A tryptophan in a loop, surrounded by aspartates, marks the binding site on the target, a lipocalin-like domain-containing protein from Hyphomicrobiales. The binder was a helical minibinder of 72 residues. All structures and outcomes below were computed, and none was tested in the laboratory.

Target sequence: MAKVPAFAKAFAGRWRIVGMDVWDNDFLDLVEEAHLTLTGEADGEIAFGALKGFLDVRYGSRDGAACAEFSWEGNDDNDPASGRGWVVLGTAGRLVGHFYIHDGDDSGFVCERS

Starting binder sequence: SSEEEEAEIRKAIRKEIRALFRLRRQLEEELGDSEEGKEILRKAIDAFKERYGGFLGEKAKKAVKRLEESVQ

Backbone model:
Amino acid sequence: MAKVPAFAKAFAGRWRIVGMDVWDNDFLDLVEEAHLTLTGEADGEIAFGALKGFLDVRYGSRDGAACAEFSWEGNDDNDPASGRGWVVLGTAGRLVGHFYIHDGDDSGFVCERS
Amino acid sequence: SSEEEEAEIRKAIRKEIRALFRLRRQLEEELGDSEEGKEILRKAIDAFKERYGGFLGEKAKKAVKRLEESVQ
């Protein structure tokens, strides 16, 4: 449909979730190494703890920074779950953002390229 | 309905497990690797298991085991 901005390529790749505001990596890596994987297009996926989600990504800006905003759907443990989130590309090549579980928890999170 | 009640219980379990890991992190930040912090967390884990122990799925059991190991 519409062209993806050129800056979207900077988000492409597998990103390790290295931290969340309130949970340590022991929890984050419960099932698999926690990650956010983006394609630079609409597709993507996220996994942490017992959660796995598939993303629908839109690229734009947030407070003057290049941003990947997304909705997600998948499972939290064995139950269907969905929500939203966003990441901005920060200094030192990190992603910084926030993740929301619909009618549930939310947290900031930080990623580094794998 | 029974399905709605079961879904609410499973949702509560997931939220409570995440809250327990949040508590563990807070205790580590405030009290370090202290016996006091471990006892507080151990009591919280025990209370959670008293309430929900018979309803845990495999991933929830794994999460609880990780928490229990951290207070041994």

Binder helix 1 ran past target W23, V22 and F27 and several aspartates, while helix 3 lay against target L30 and V31. Each round applied one or more mutations to the best design so far, called the parent sequence.

## Round 1: R24S

Binder R24, in helix 1, formed salt bridges with target D24 and D26 and was changed to serine. The predicted binding verdict on R24S was a large decline. The variant could not be placed reliably on the target, probably because a short, neutral side chain cannot pair with the two carboxylates.

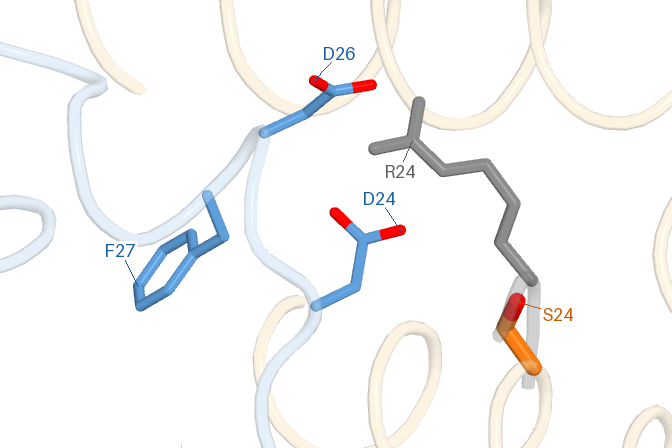
R24S is shown with the old side chain in gray, the new one in orange, and target D24, D26 and F27 in blue. These views use one predicted model apiece and draw its polar contacts as dashes; the text counts only contacts that most of the models share.

## Round 2: R24Y

The same arginine, which bridged target D24 and D26, was replaced by tyrosine. Put simply, R24Y was predicted to make the binder stick far less tightly. No dependable binding mode emerged, suggesting that bulk and a hydroxyl group do not substitute for positive charge here.

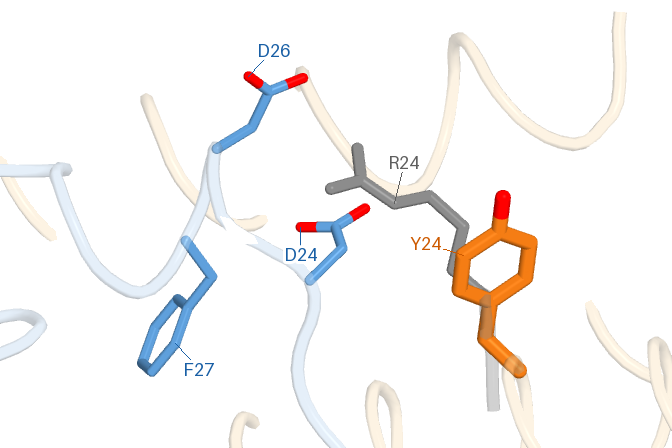
R24Y is shown beside target D24, D26 and F27.

## Round 3: F21L

Binder F21, in helix 1, rested against target F27 and was mutated to leucine. Judged against the parent sequence, the F21L variant's modelled hold was much looser. Its position on the target was uncertain. Leucine is hydrophobic too, so the missing feature may have been contact between aromatic rings.

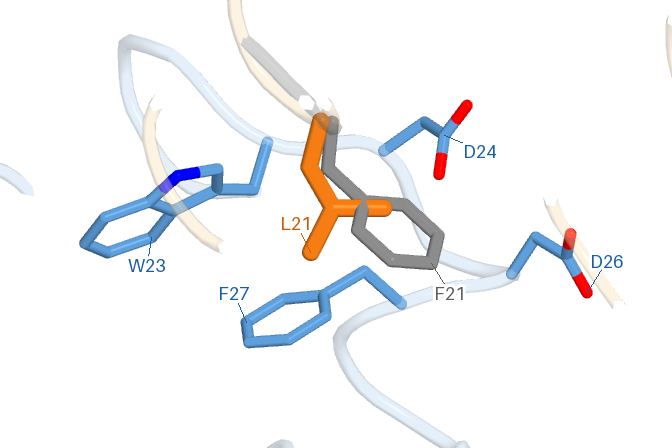
F21L is overlaid on the parent's pose, near target W23, D24, D26 and F27.

## Round 4: R10W

Tryptophan replaced binder R10, a helix 1 residue that lay against target D79 and formed a salt bridge with it. The computed verdict was that binding worsened. No reliable complex was obtained, and a bulky indole may be a poor match for this polar loop.

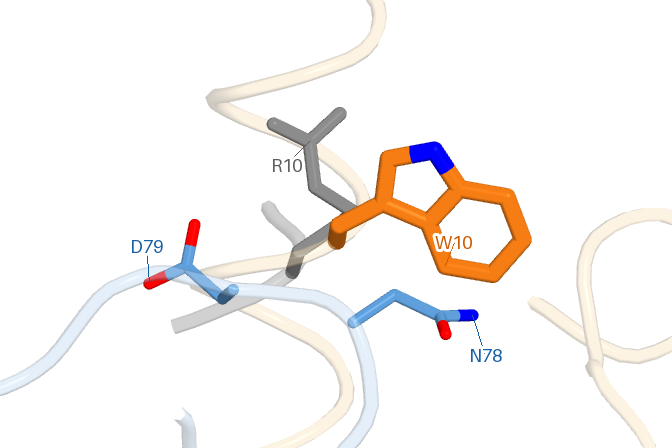
R10W is shown with target N78 and D79.

## Round 5: R66K

Binder R66, in helix 3, was changed to lysine. The arginine had touched target L30 and held target D26 through a salt bridge and a hydrogen bond to its backbone. In short, R66K was expected to leave the binder sticking about as before, and it was not kept. Lysine touched both residues without the polar bonds, which suggests that those bonds contributed little.

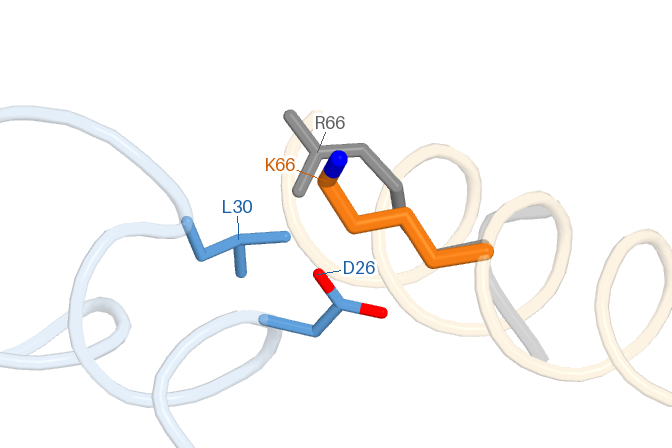
R66K is shown next to target D26 and L30.

## Round 6: K11R/R24Y

Two mutations were combined in helix 1. Binder K11 had engaged both the side chain and backbone of target D103, and binder R24 had paired with target D24 and D26. Relative to the parent sequence, the predicted hold was far looser. The variant had no trustworthy placement, but R24Y alone had behaved likewise, so the effect of K11R remained unknown.

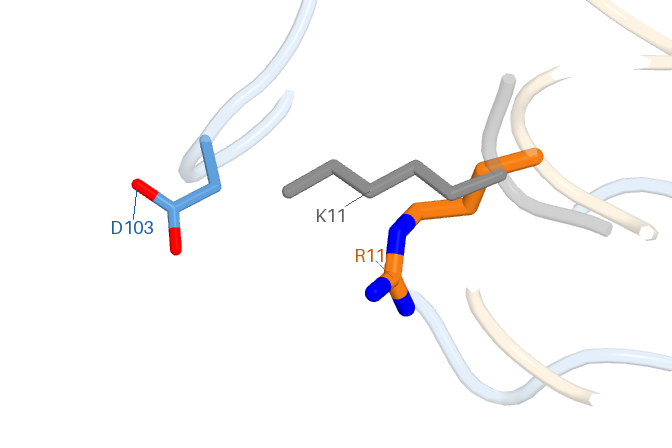
The K11R mutation is shown with target D103.

## Round 7: R25K

Lysine replaced binder R25 in helix 1, which had touched target V22 and hydrogen-bonded to the backbone of target M20 and W23. The verdict on R25K was a large improvement in predicted binding, and the variant became the parent sequence. K25 lost those hydrogen bonds but settled against target D21, V22 and W23, while binder K59 lost contact with target A50. The slimmer lysine may fit this acidic loop better while preserving the positive charge.

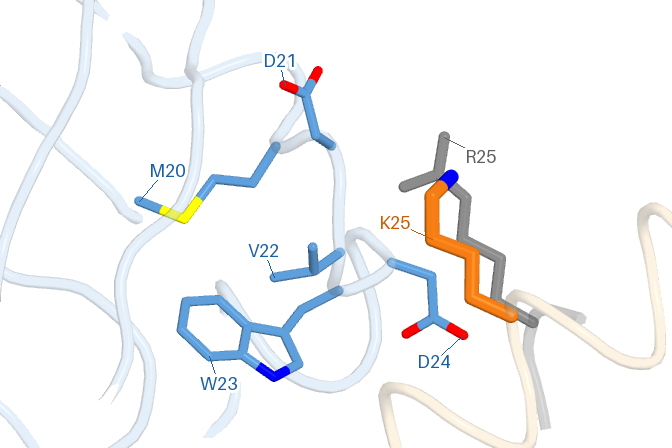
R25K is shown along the target segment from M20 to D24.

## Round 8: K59R

Binder K59, in helix 3, touched target V31 and D77 and formed a salt bridge with the latter. It was mutated to arginine. In plain terms, K59R was predicted to make the binder stick less tightly. Arginine kept the same contacts, and binder R22 gained a salt bridge to target D105, so the contacts did not explain the decline.

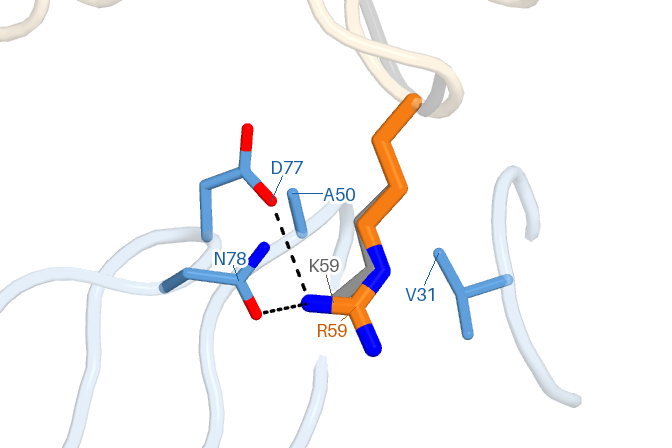
K59R is shown among target V31, A50, D77 and N78.

## Round 9: R10K

Binder R10, salt-bridged to target D79, was changed to lysine. Compared with the parent sequence, the R10K variant had a looser computed hold. K10 only grazed D79, although binder R22 gained a salt bridge to target D105. The shorter side chain perhaps lacked the reach to keep the original ion pair.

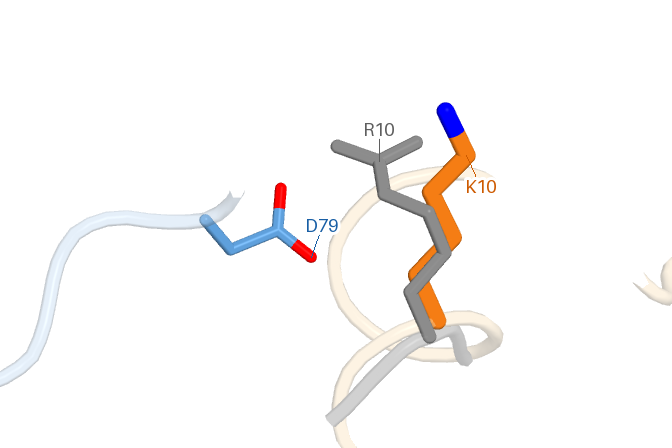
R10K is shown with target D79.

## Round 10: R22F

Phenylalanine replaced binder R22, which lay in helix 1 against target V22. The modelled verdict on R22F was weaker binding. The ring still touched the valine, and binder K59 regained contact with target A50. These contacts offered no clear cause, though losing a positive charge near an acidic surface may have mattered.

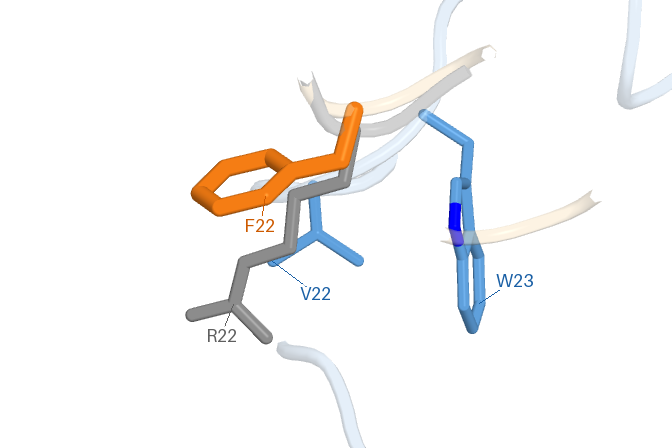
R22F is shown beside target V22 and W23.

## Round 11: R10E

Glutamate replaced binder R10, the salt-bridge partner of target D79. Put simply, R10E was expected to make the binder stick much less tightly. E10 merely brushed target N78, and binder K11 lost its salt bridge to target D103. Repulsion from nearby aspartates plausibly added to the cost of the lost ion pairs.

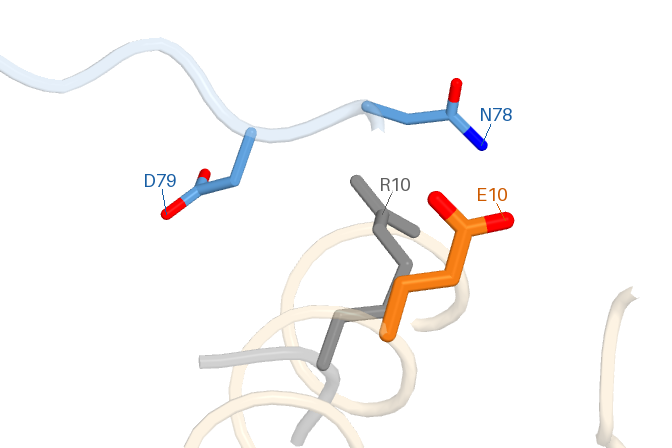
R10E is shown near target N78 and D79.

## Round 12: K25N

Binder K25, nestled against target D21, V22 and W23, was mutated to asparagine. Judged against the parent sequence, the predicted hold of K25N was far looser. N25 made a hydrogen bond to the backbone of target V22, which apparently did not compensate for lysine's packing and charge.

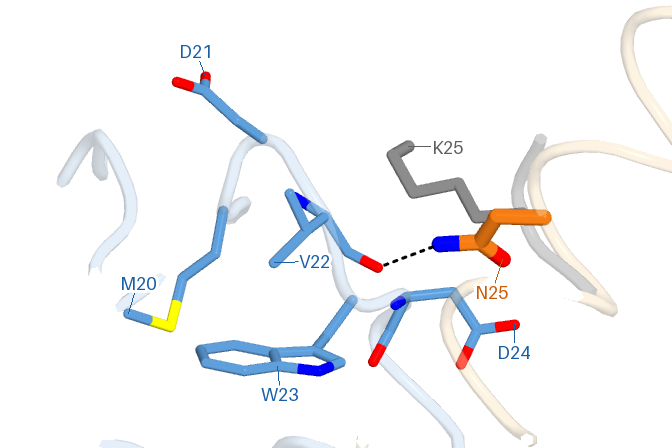
K25N is shown with target M20, D21, V22, W23 and D24.

## Round 13: K25E

The same lysine, in contact with target D21, V22 and W23, was changed to glutamate. The computed verdict on K25E was that binding worsened greatly. E25 sat close to the like-charged target D24 and was probably repelled by it. Added contacts, from binder R10 to target D79 and binder K59 to target A50, did not offset the loss.

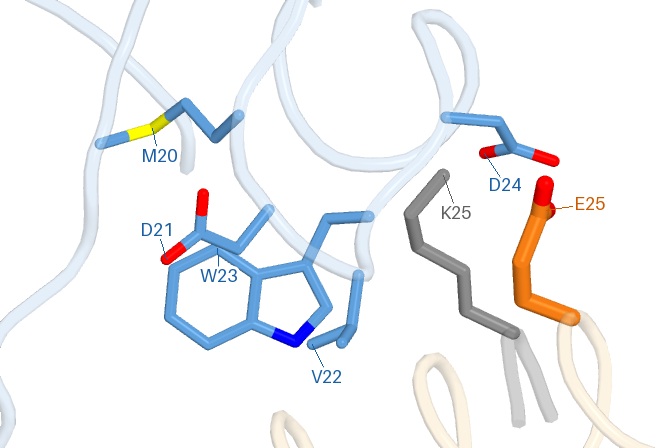
K25E is shown beside target residues M20 through D24.

## Round 14: R18K/K25R

Both mutations lay in helix 1. Binder R18 had touched target W23 and F27, made a backbone hydrogen bond with W23, and formed salt bridges with target D76 and D105. Binder K25 had rested on target D21, V22 and W23. In short, the pair was predicted to make the binder stick far less tightly. No reliable placement was found. K25R undid an earlier large gain and could account for the decline, but the starting design had docked with R25, hinting that R18K also did harm.

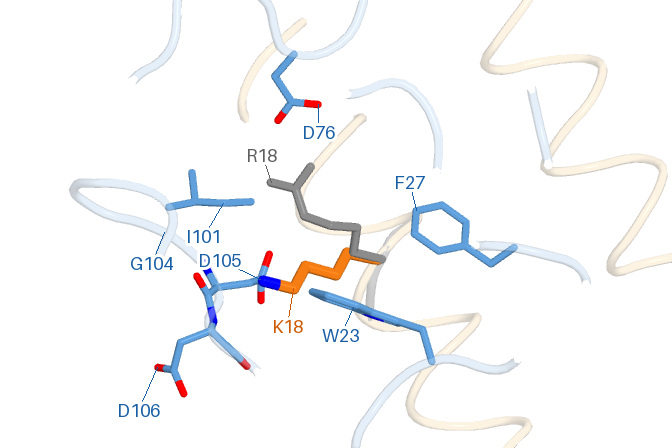
R18K is overlaid on the parent's pose, with target residues including W23, F27, D76, I101 and D105.

## Round 15: R24M

Methionine replaced binder R24, the partner of target D24 and D26. Relative to the parent sequence, the modelled hold was much looser. M24 scarcely reached D24, and binder R66 came to rest on target D26 but lost its hydrogen bond there and its contact with target L30. Together with serine and tyrosine, this suggested that the position needs charge and not merely length.

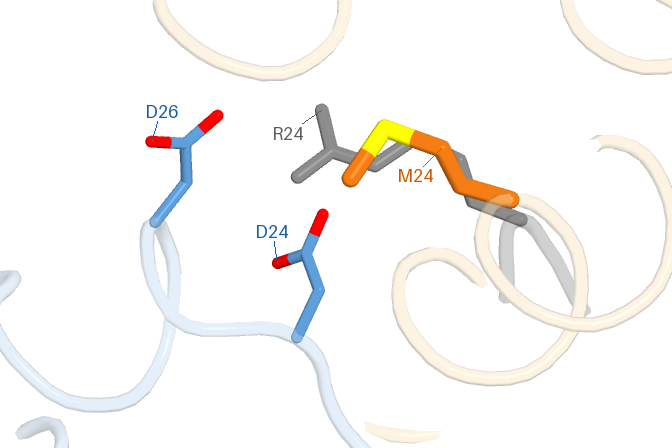
R24M is shown with target D24 and D26.

## Round 16: K59V

Binder K59, which touched target V31 and formed a salt bridge with target D77, was mutated to valine. The predicted verdict was improved binding, and K59V was carried forward. V59 touched both residues without the salt bridge, and binder R22 gained one with target D105. That gain had also appeared in poorer variants, so a compact nonpolar group beside V31 seemed the likelier explanation.

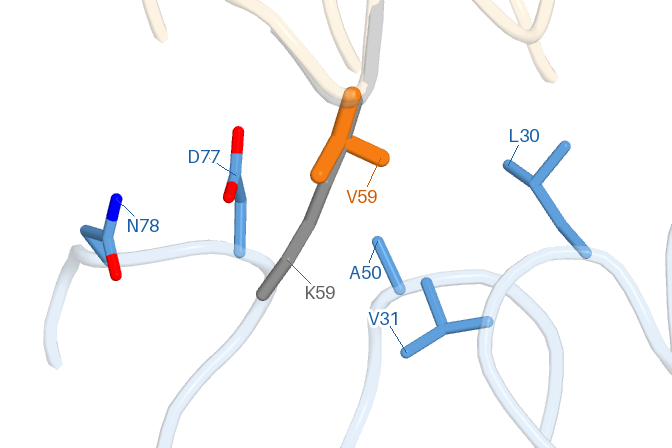
K59V is shown among target L30, V31, A50, D77 and N78.

## Round 17: R10N/R14A

Two helix 1 arginines were replaced together. Binder R10 had paired with target D79, and binder R14 had lain against target D76 and D79, forming salt bridges with both. Compared with the parent sequence, the computed hold was firmer, and both mutations were kept.

N10 touched target N78, and A14 touched D76. Binder K11 moved its salt bridge from target D103 to D79, binder V59 reached target A50, and binder R18 lost contact with target F27. Smaller side chains may have let K11 take over at D79, but neither mutation could be credited alone.

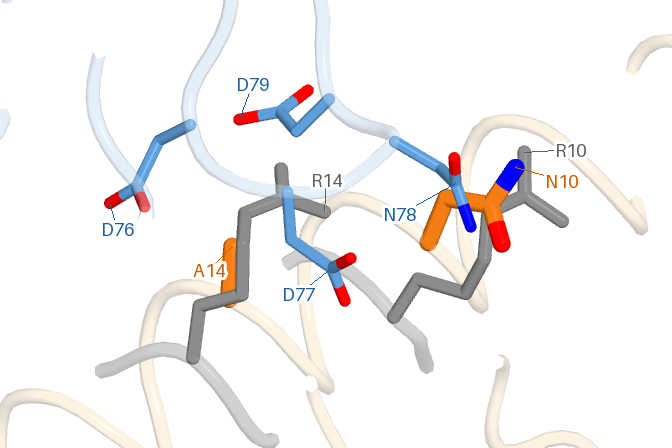
R10N/R14A is shown with target D76, D77, N78 and D79.

## Round 18: F21W

Tryptophan replaced binder F21, the ring resting on target F27. Put simply, F21W was predicted to leave the binder sticking about as before, and it was not adopted. W21 touched target D24, D26 and F27, and binder I17 also reached F27. Binder R66, however, lost its bonds to target D26 and its contact with target L30, so gains and losses may have cancelled.

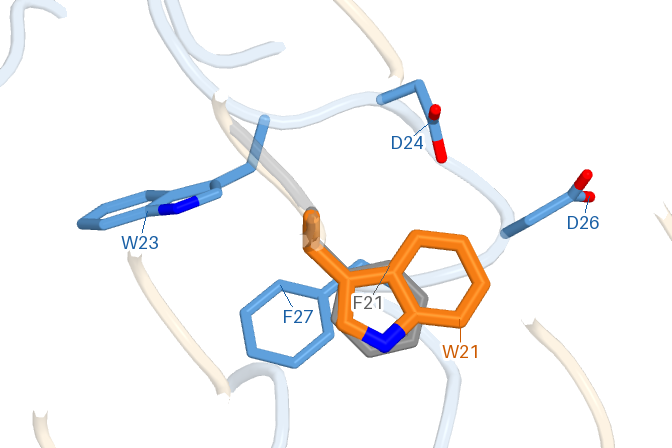
F21W is shown near target W23, D24, D26 and F27.

## The resulting design

The best design carried R10N/R14A/R25K/K59V. It was predicted to bind far better than the start, with a confidently modelled interface.

Final binder sequence: SSEEEEAEINKAIAKEIRALFRLRKQLEEELGDSEEGKEILRKAIDAFKERYGGFLGEVAKKAVKRLEESVQ

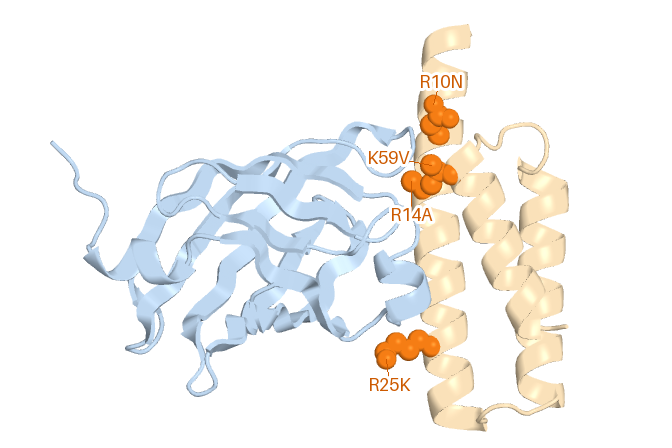
The whole final complex is shown with the target in pale blue, the binder in pale orange, and the side chains that differ from the start as orange spheres.

For this target, the predictions favored a binder whose helix 1 presents arginine at position 24 to target D24 and D26, lysine at 25 to the target's D21–W23 loop, and an aromatic ring at 21 to target F27. They also favored keeping arginine at binder position 22 and, less certainly, at 18, where it met target W23, D76 and D105. On helix 3, valine was preferred to lysine or arginine at 59, beside target V31 and A50. Binder K62, A63 and R66 covered target L30, and position 66 tolerated lysine.

The predictions argued against neutral replacements at binder position 24, leucine at 21, phenylalanine at 22, arginine or asparagine at 25, and glutamate at 10 or 25. Every lone replacement of binder R10 fared worse, yet asparagine there was favored together with alanine at 14. On this acidic surface, the predictions thus favored positive charges of the right shape at particular positions, with smaller neutral side chains facing the target's D76–D79 loop.